# A minibinder against a Bacteroidota sugar phosphate isomerase/epimerase family protein

The starting design is a 78-residue minibinder that lays its first strand alongside a strand of the target, a sugar phosphate isomerase/epimerase family protein from Bacteroidota. Nothing here is measured: structures and effects on binding are all computed predictions.

Target sequence: MRVFPNDLPKDQDRNQTIEAIIKGLLELGDAAKGSKVSVLMESHGEVVSMEMLEKIMKAAEHPNVGLVWDIFNMWSVTKESPKEVYGKLHKYIRHTHIKDAKLVNGKEEYVFLGQGETPLAEAFTALQKGGYKGYYSFEWEKLWHPELAEPELALPDYPKAIMKYW

Starting design: MRDDLKIAIRVISEEYGILGVFIDDDGVTVVTGPVSEDPDAPFFSINPEGSVILDPFDPDDSPELQRRVREFAAELLQ

Computed backbone of the complex, before any changes:
Amino acid sequence: MRVFPNDLPKDQDRNQTIEAIIKGLLELGDAAKGSKVSVLMESHGEVVSMEMLEKIMKAAEHPNVGLVWDIFNMWSVTKESPKEVYGKLHKYIRHTHIKDAKLVNGKEEYVFLGQGETPLAEAFTALQKGGYKGYYSFEWEKLWHPELAEPELALPDYPKAIMKYW
Amino acid sequence: MRDDLKIAIRVISEEYGILGVFIDDDGVTVVTGPVSEDPDAPFFSINPEGSVILDPFDPDDSPELQRRVREFAAELLQ
Repeated sequence: MRVFPNDLPKDQDRNQTIEAIIKGLLELGDAAKGSKVSVLMESHGEVVSMEMLEKIMKAAEHPNVGLVWDIFNMWSVTKESPKEVYGKLHKYIRHTHIKDAKLVNGKEEYVFLGQGETPLAEAFTALQKGGYKGYYSFEWEKLWHPELAEPELALPDYPKAIMKYW
Repeated sequence: MRDDLKIAIRVISEEYGILGVFIDDDGVTVVTGPVSEDPDAPFFSINPEGSVILDPFDPDDSPELQRRVREFAAELLQ
């Protein structure tokens, strides 16, 4: 399961929202206790700085609770280096979401892997050196972005493109 | 290096709905599902390692959504 902390209110309301996220993660983790089910928060939306995510994940530490690292979404918002992000968050990361994009006039133009501006080489190197054993999950959201290439083109491309980083 | 690489592709499109393709050392697994038009229907994805990613929730909606997600997770665990 994943949680999207989309918007944070002003500072006082932000703390209440963060406390609710932590409580929710722990309660769902307890419900999954003793199973293979993982409750994962995704690094998405406006709550994506590595310091904020670390604070939340430390407070929500639980065997069944972890993090989905959405590498592009986090980097596009914070510009934090993937190496530093991984160094701070690695023990919580159990899944990764992979996208690539060009930033044109501050707007994302999603592209096939390797054709954009995402610091993928740095991120993949950090994950490899850190012994990450989870999935590298490419997202192609044609429904929400009709201008994207058809899935029949994107699906066979991704396995070939990511192998170039190995 | 390839033996350590697990990849997935998640496509959401009008033609395929939700399509997931998972490739790891156990082989290839394909998961499909409709994009729900019911706002109350749970959304989830399942990966081959047995982990379940349930639909996103907003903490501001939290008590009822969290209860529904906990009930769903309990059903998966039986």

Binder residues Lys6, Ala8, Arg10 and Ile12 form backbone hydrogen bonds along the target from Tyr136 to Leu143. Between them, Ile7, Ile9 and Val11 face the target's helical surface from Pro151 to Ile162. The binder's fifth strand lies near target Val37 and Leu40, and its helix reaches target Leu28. Each variant is made from, and compared with, the incumbent, the best design so far.

## The first strand and its surroundings

Lys6→Glu ranks lower than the starting design. In the incumbent, this first-strand lysine rests against target Gly134 and Tyr135 while its backbone pairs with Tyr136. The variant has no reliable pose, so a poor fit for the shorter, acidic side chain is only an inference.

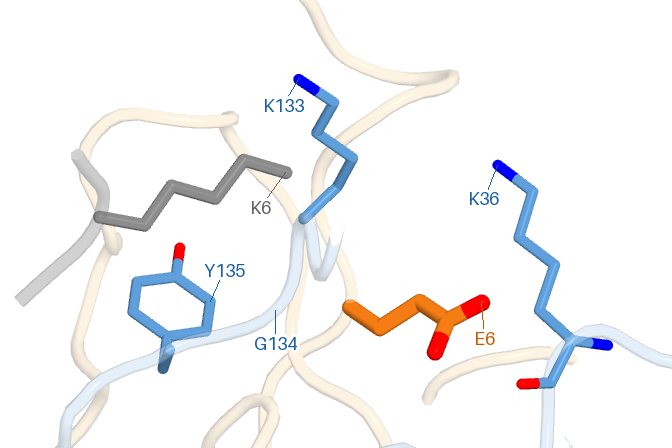
Lys6→Glu overlaid on the earlier pose near target Lys133, Gly134 and Tyr135, with the old side chain gray, the new one orange and target residues blue. Dashes in these pictures mark polar contacts in a single prediction; only those that persist from model to model count as bonds in the text.

Lys6→Ile/Ile7→Val also ranks lower. It puts a branched hydrocarbon in place of the lysine and shortens the side chain that meets target Tyr158, Pro159 and Ile162. Its placement is uncertain. Losing Lys6 is common to both setbacks, though the valine's share cannot be separated.

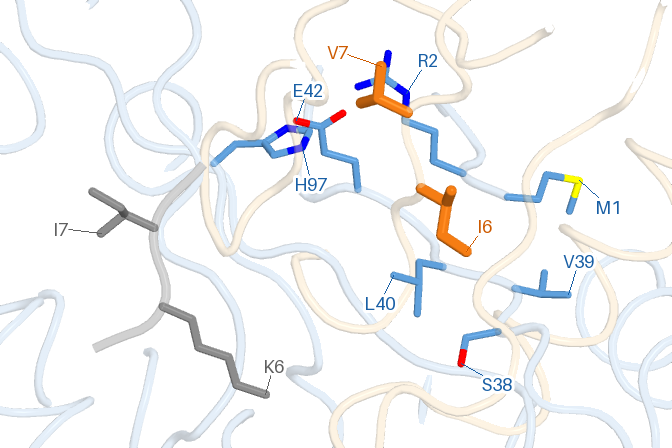
Lys6→Ile/Ile7→Val overlaid on the earlier pose, with target Ser38, Val39, Leu40 and Glu42.

Ala8→Leu/Val69→Met ranks about level. Leu8 keeps the strand's backbone bonds and its contact with target Ser137, and adds Tyr135. In the binder's helix, Met69 gives up the valine's contacts with target Met1 and Leu28. The pose shifts, and gains may offset losses. Neither edit is kept.

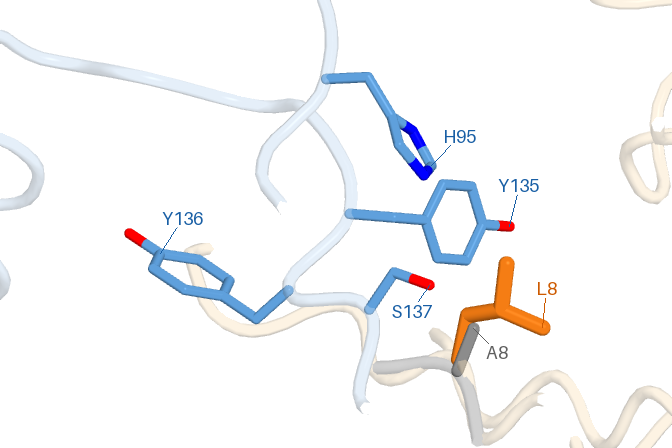
Ala8→Leu with target His95, Tyr135, Tyr136 and Ser137.

## The fifth strand and the loops

With Ser51→Asp/Pro59→Leu, the design ranks lower. Ser51, in the fifth strand, only grazes target Lys36 and Ser38, and Pro59, in the helix, brushes target Val3, Phe4, Thr17 and Ile21. Without a dependable pose, the added charge and the lost proline rigidity both remain possible causes.

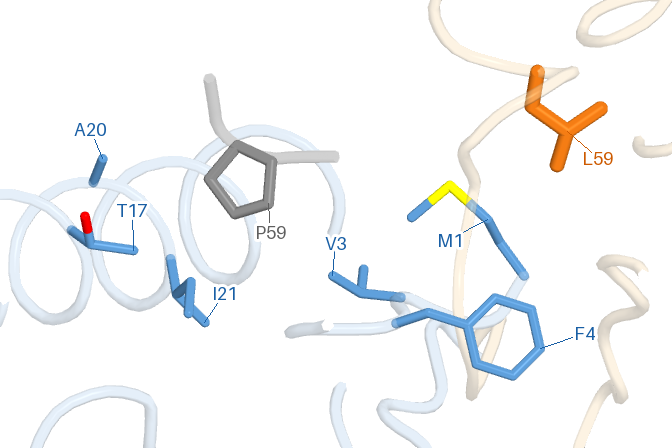
Pro59→Leu overlaid on the earlier pose near target Val3, Phe4, Thr17 and Ile21.

Asp24→Ala/Phe57→His leaves the ranking essentially unchanged and is not adopted. These loop edits remove a carboxylate that hydrogen-bonds to target Tyr135 and put a more polar ring where phenylalanine meets target Met1 and Val3. The variant cannot be placed with confidence, so contacts do not explain the tie.

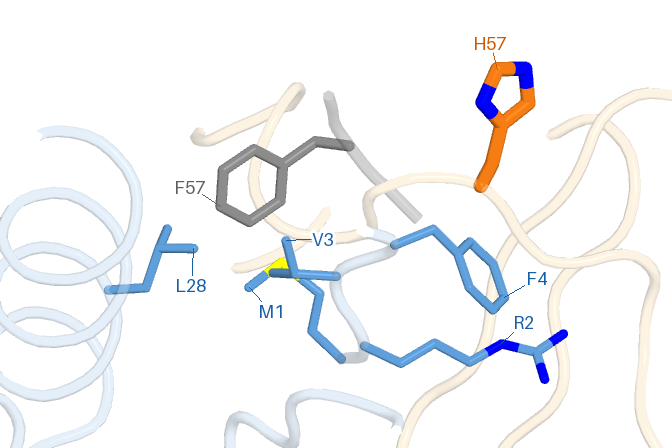
Phe57→His overlaid on the earlier pose near target Met1, Val3 and Phe4.

## Side-chain packing along the strands

Ile9→Gln/Glu14→Gly ranks below the incumbent. Ile9 sits against target Leu155, Tyr158 and Pro159, a nonpolar patch that probably suits an amide poorly. Glu14 only skims target Leu143, but glycine could loosen its loop. No trustworthy pose distinguishes these explanations.

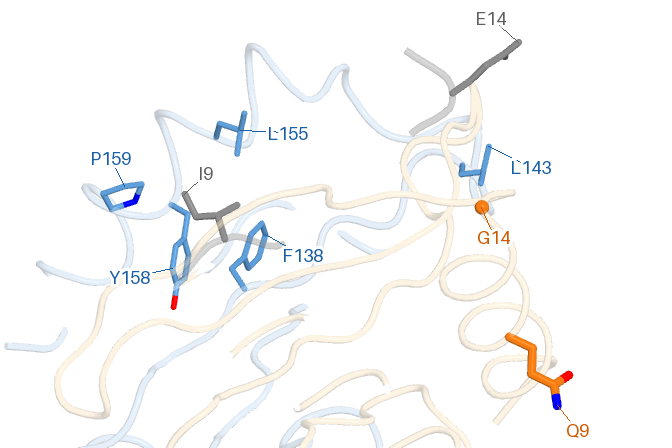
Ile9→Gln/Glu14→Gly overlaid on the earlier pose, with target Leu143, Leu155, Tyr158 and Pro159.

Tyr16→Asp ranks lower. The second-strand tyrosine lies against target Pro151 and Glu152 and hydrogen-bonds to the latter. The new pose is uncertain, but aspartate plausibly sacrifices the ring's packing and brings negative charge up to that glutamate.

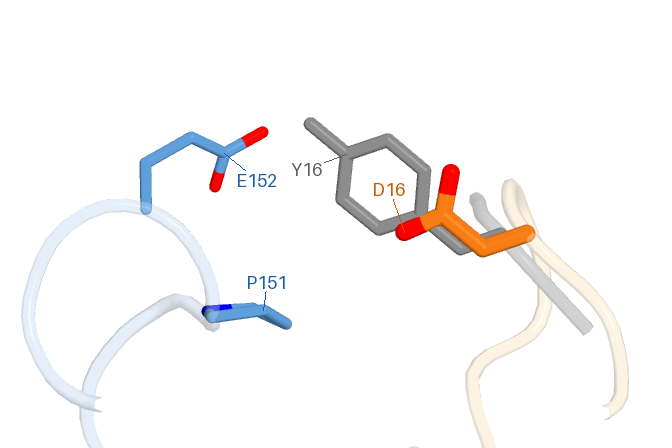
Tyr16→Asp beside target Pro151 and Glu152.

Phe43→Tyr/Ile53→Ala comes out about even and is set aside. Loop residue Phe43 has no consistent partner, while Ile53, in the fifth strand, touches target Leu40 and His95. Alanine should reduce that packing, and with no reliable pose the tolerance goes unexplained.

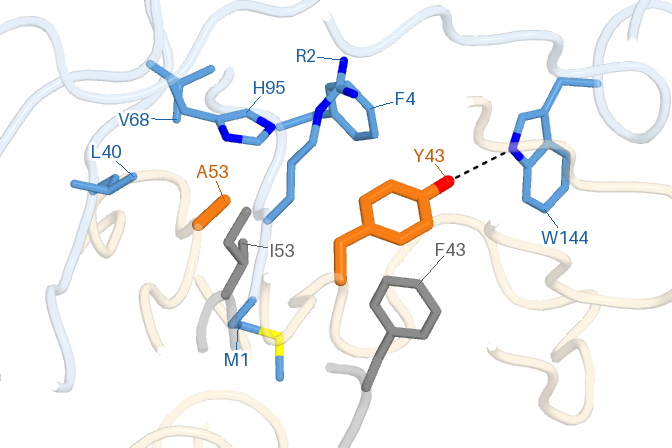
Phe43→Tyr/Ile53→Ala with target Leu40, Val68, His95 and Trp144.

A lower rank follows Val11→Thr. This first-strand valine nestles against target Pro151 and Leu155. Threonine has nearly the same shape but swaps a methyl for a hydroxyl, suggesting that polarity is the problem, although the variant's contacts are unresolved.

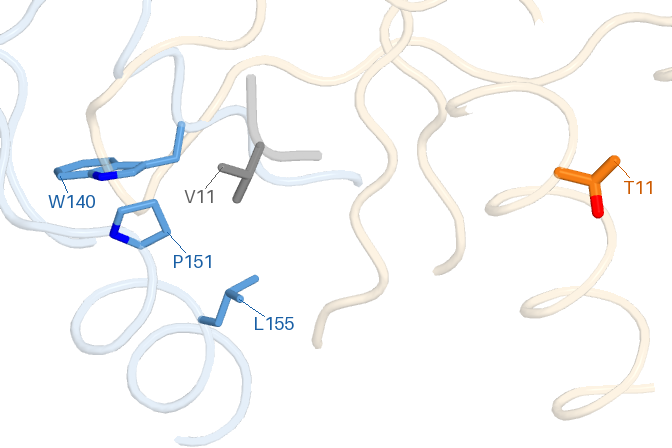
Val11→Thr overlaid on the earlier pose near target Trp140, Pro151 and Leu155.

Phe22→Gln/Ile53→Asn ranks lower, leaving the starting design as the incumbent. Amides replace the second-strand ring against target Tyr135 and the isoleucine against target Leu40 and His95. Lost hydrophobic packing is plausible, but the pose is doubtful and neither edit is isolated.

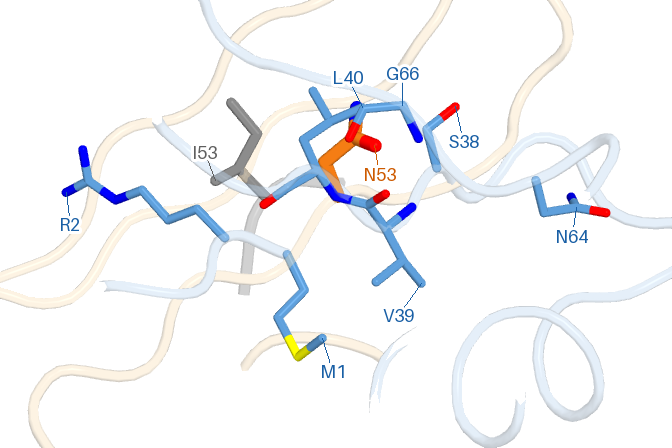
Ile53→Asn overlaid on the earlier pose near target Ser38, Val39 and Leu40.

## The rim of the interface and the helix

Ser36→Pro/Ser51→His ranks far higher and becomes the incumbent. Loop position 36, previously without a steady partner, now sets a proline against target Trp144. His51 reaches across target Ser38, Leu40 and Arg94, where serine made only glancing contact. Both rings offer more packing surface than serine, and either could drive the gain.

Elsewhere, binder Lys6 gains a hydrogen bond to the backbone of target Lys133, and binder Ile9 and Arg10 settle against target Phe138 and Glu139, respectively. Binder Val35 leaves target Leu143, and binder Leu77 leaves target Ala32.

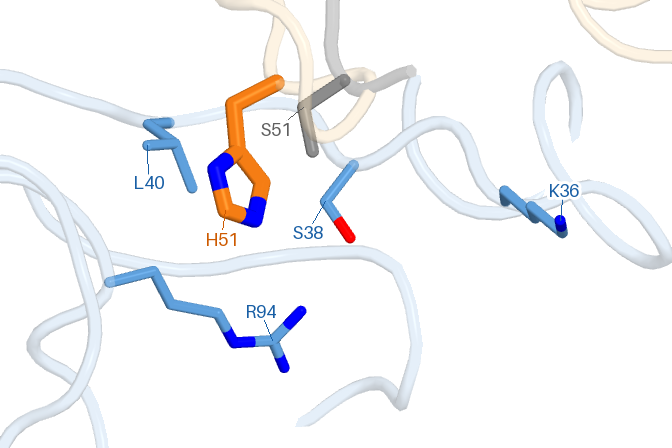
Ser51→His with target Lys36, Ser38, Leu40 and Arg94.

Arg2→Pro ranks higher and is carried forward. Near the binder's N-terminus, proline keeps the arginine's contacts with target Met163 and Trp166 but forfeits a hydrogen bond to the Trp166 backbone. Binder Met1 now meets target Met163, and binder Val35 returns to target Leu143, while binder Ala73 loses target Val37. A compact, rigid residue may suit this nonpolar patch better than a flexible, charged one.

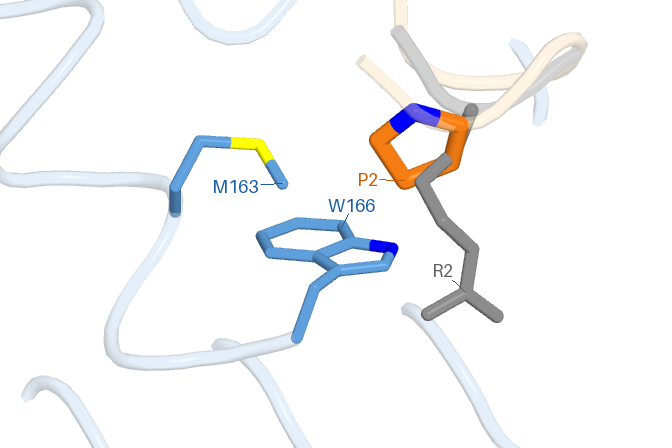
Arg2→Pro beside target Met163 and Trp166.

Ser62→Leu/Ala73→Ile moves the design higher again, and both helix edits join the incumbent. Leu62 trades a hydrogen bond with target Glu27 for packing against Ala20 and Ile21. Ile73 rests on target Ala32, whereas alanine hardly reached Ser35 and Val37. Larger aliphatic side chains probably fill the gap between the helices better, though their separate contributions are unknown.

Binder Phe43, Leu54 and Pro56 also pick up target Trp144, Leu40 and His44, respectively. Packing is lost between binder Asp55 and target Glu42, and between binder Phe57 and target Ile21 and Gly24.

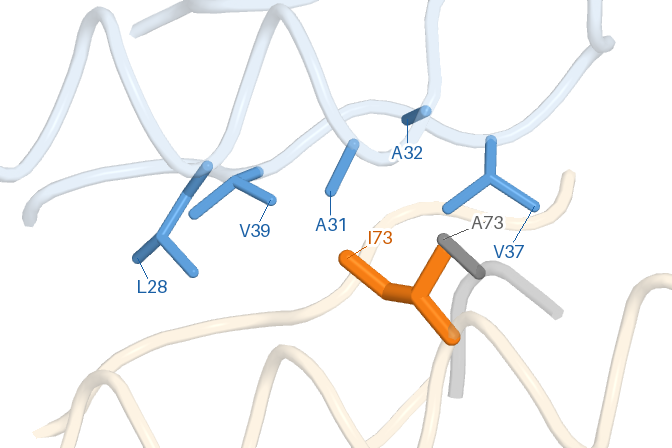
Ala73→Ile near target Leu28, Ala32 and Val37, with the old binder overlaid on the new pose.

## The loop after the first strand, and other sites

Ile7→Val/Glu14→His roughly ties with the incumbent, which stays. Val7 retains target Tyr158 and Ile162 but loses Pro159, while His14 makes fuller contact with target Leu143. The two changes may cancel. Valine's tolerance here hints that Lys6→Ile was the costly edit in the earlier pair, although the background differs.

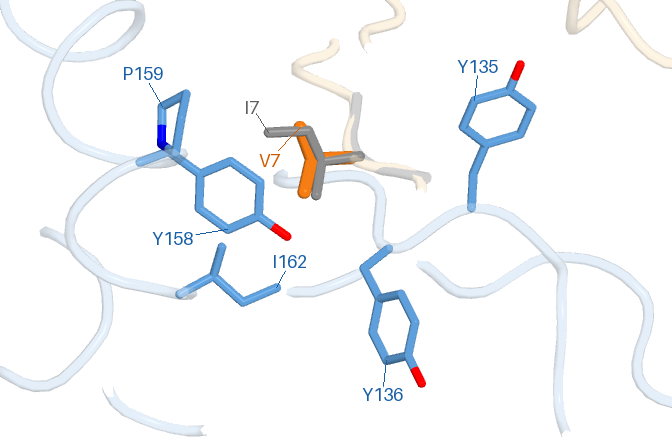
Ile7→Val with target Tyr158, Pro159 and Ile162.

Glu15→Tyr/Leu77→Tyr ranks far lower. Tyr15 removes a negative charge near target Glu150 and Glu152 but finds no lasting contact. In the helix, Tyr77 keeps target Ser35 and adds a hydrogen bond to the Lys36 backbone.

Binder Phe57 gains target Ile21 and Leu25, and binder Leu62 gains target Gly24. However, binder Ile9, Val52 and Leu54 lose their packing against target Phe138, Val39 and Leu40, respectively. Poorer seating of both strands may explain the drop, and either tyrosine could be responsible.

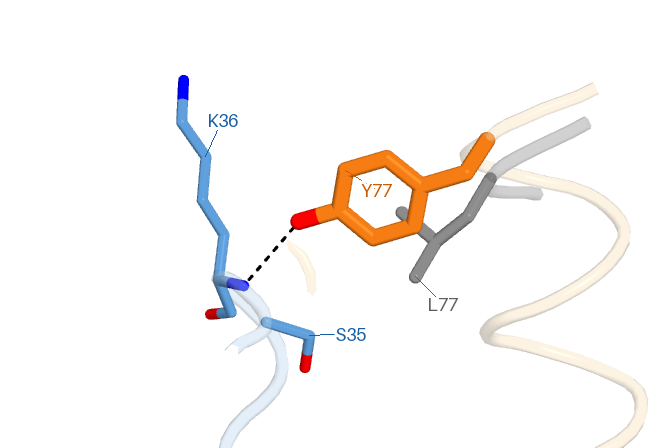
Leu77→Tyr near target Ser35 and Lys36, with the old binder overlaid on the new pose.

Glu15→Gln/Phe43→Asn makes no clear difference in rank and is not retained. Gln15 replaces the like-charge encounter with a hydrogen bond to target Glu152. Asn43 loses the ring's contact with target Trp144, which binder Pro39 now touches. Binder Lys6 loses its bond to target Lys133 and binder Leu54 its packing on target Leu40, while binder Asp55 no longer crowds target Glu42. Relief of repulsion may balance the lost contacts.

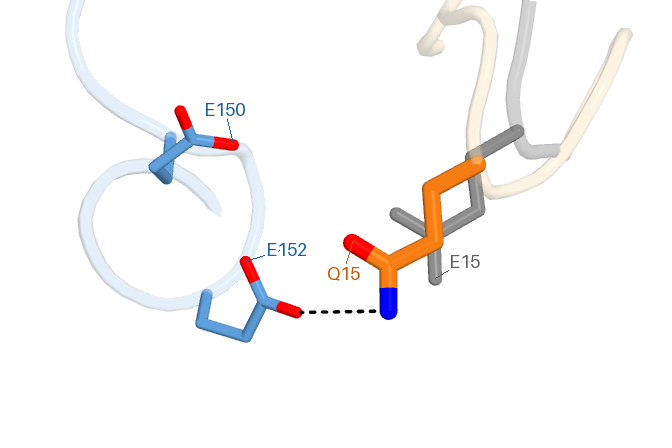
Glu15→Gln beside target Glu150 and Glu152.

## The whole interface

The best design carries Arg2→Pro/Ser36→Pro/Ser51→His/Ser62→Leu/Ala73→Ile. It ranks far higher than the start, and its interface is predicted with confidence.

Final design: MPDDLKIAIRVISEEYGILGVFIDDDGVTVVTGPVPEDPDAPFFSINPEGHVILDPFDPDDLPELQRRVREFIAELLQ

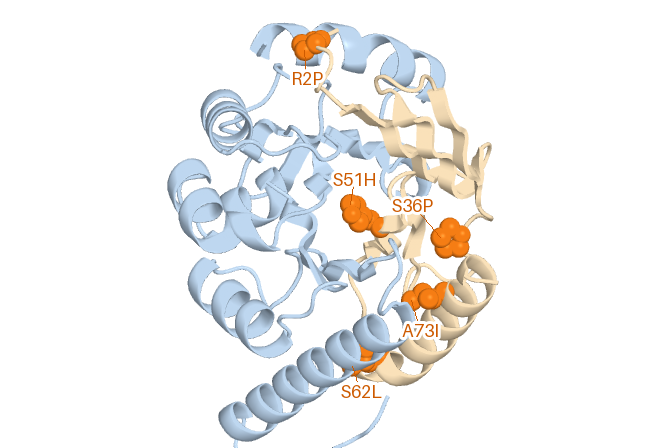
The final complex, with the target pale blue, the binder pale orange and side chains that differ from the start as orange spheres.

The predictions favor a binder that pairs backbones at two sites: its first strand along target Tyr136 to Leu143, and its fifth along target Ser38 to Leu40. They favor keeping binder Lys6, nonpolar side chains at 7, 9 and 11, and Tyr16 against target Pro151 and Glu152. Around that core, they prefer Pro2 on target Met163 and Trp166, Pro36 together with His51 in place of serines, and larger aliphatic residues jointly at 62 and 73.

Edits to avoid are an acid at binder position 6 or 16 and a hydroxyl at 11. With blame less certain because the edits come in pairs, the predictions also disfavor glutamine at 9, aspartate at 51, amides at both 22 and 53, and tyrosines at both 15 and 77. Here, predicted gains go with added packing around the paired strands, even at the cost of a side-chain hydrogen bond.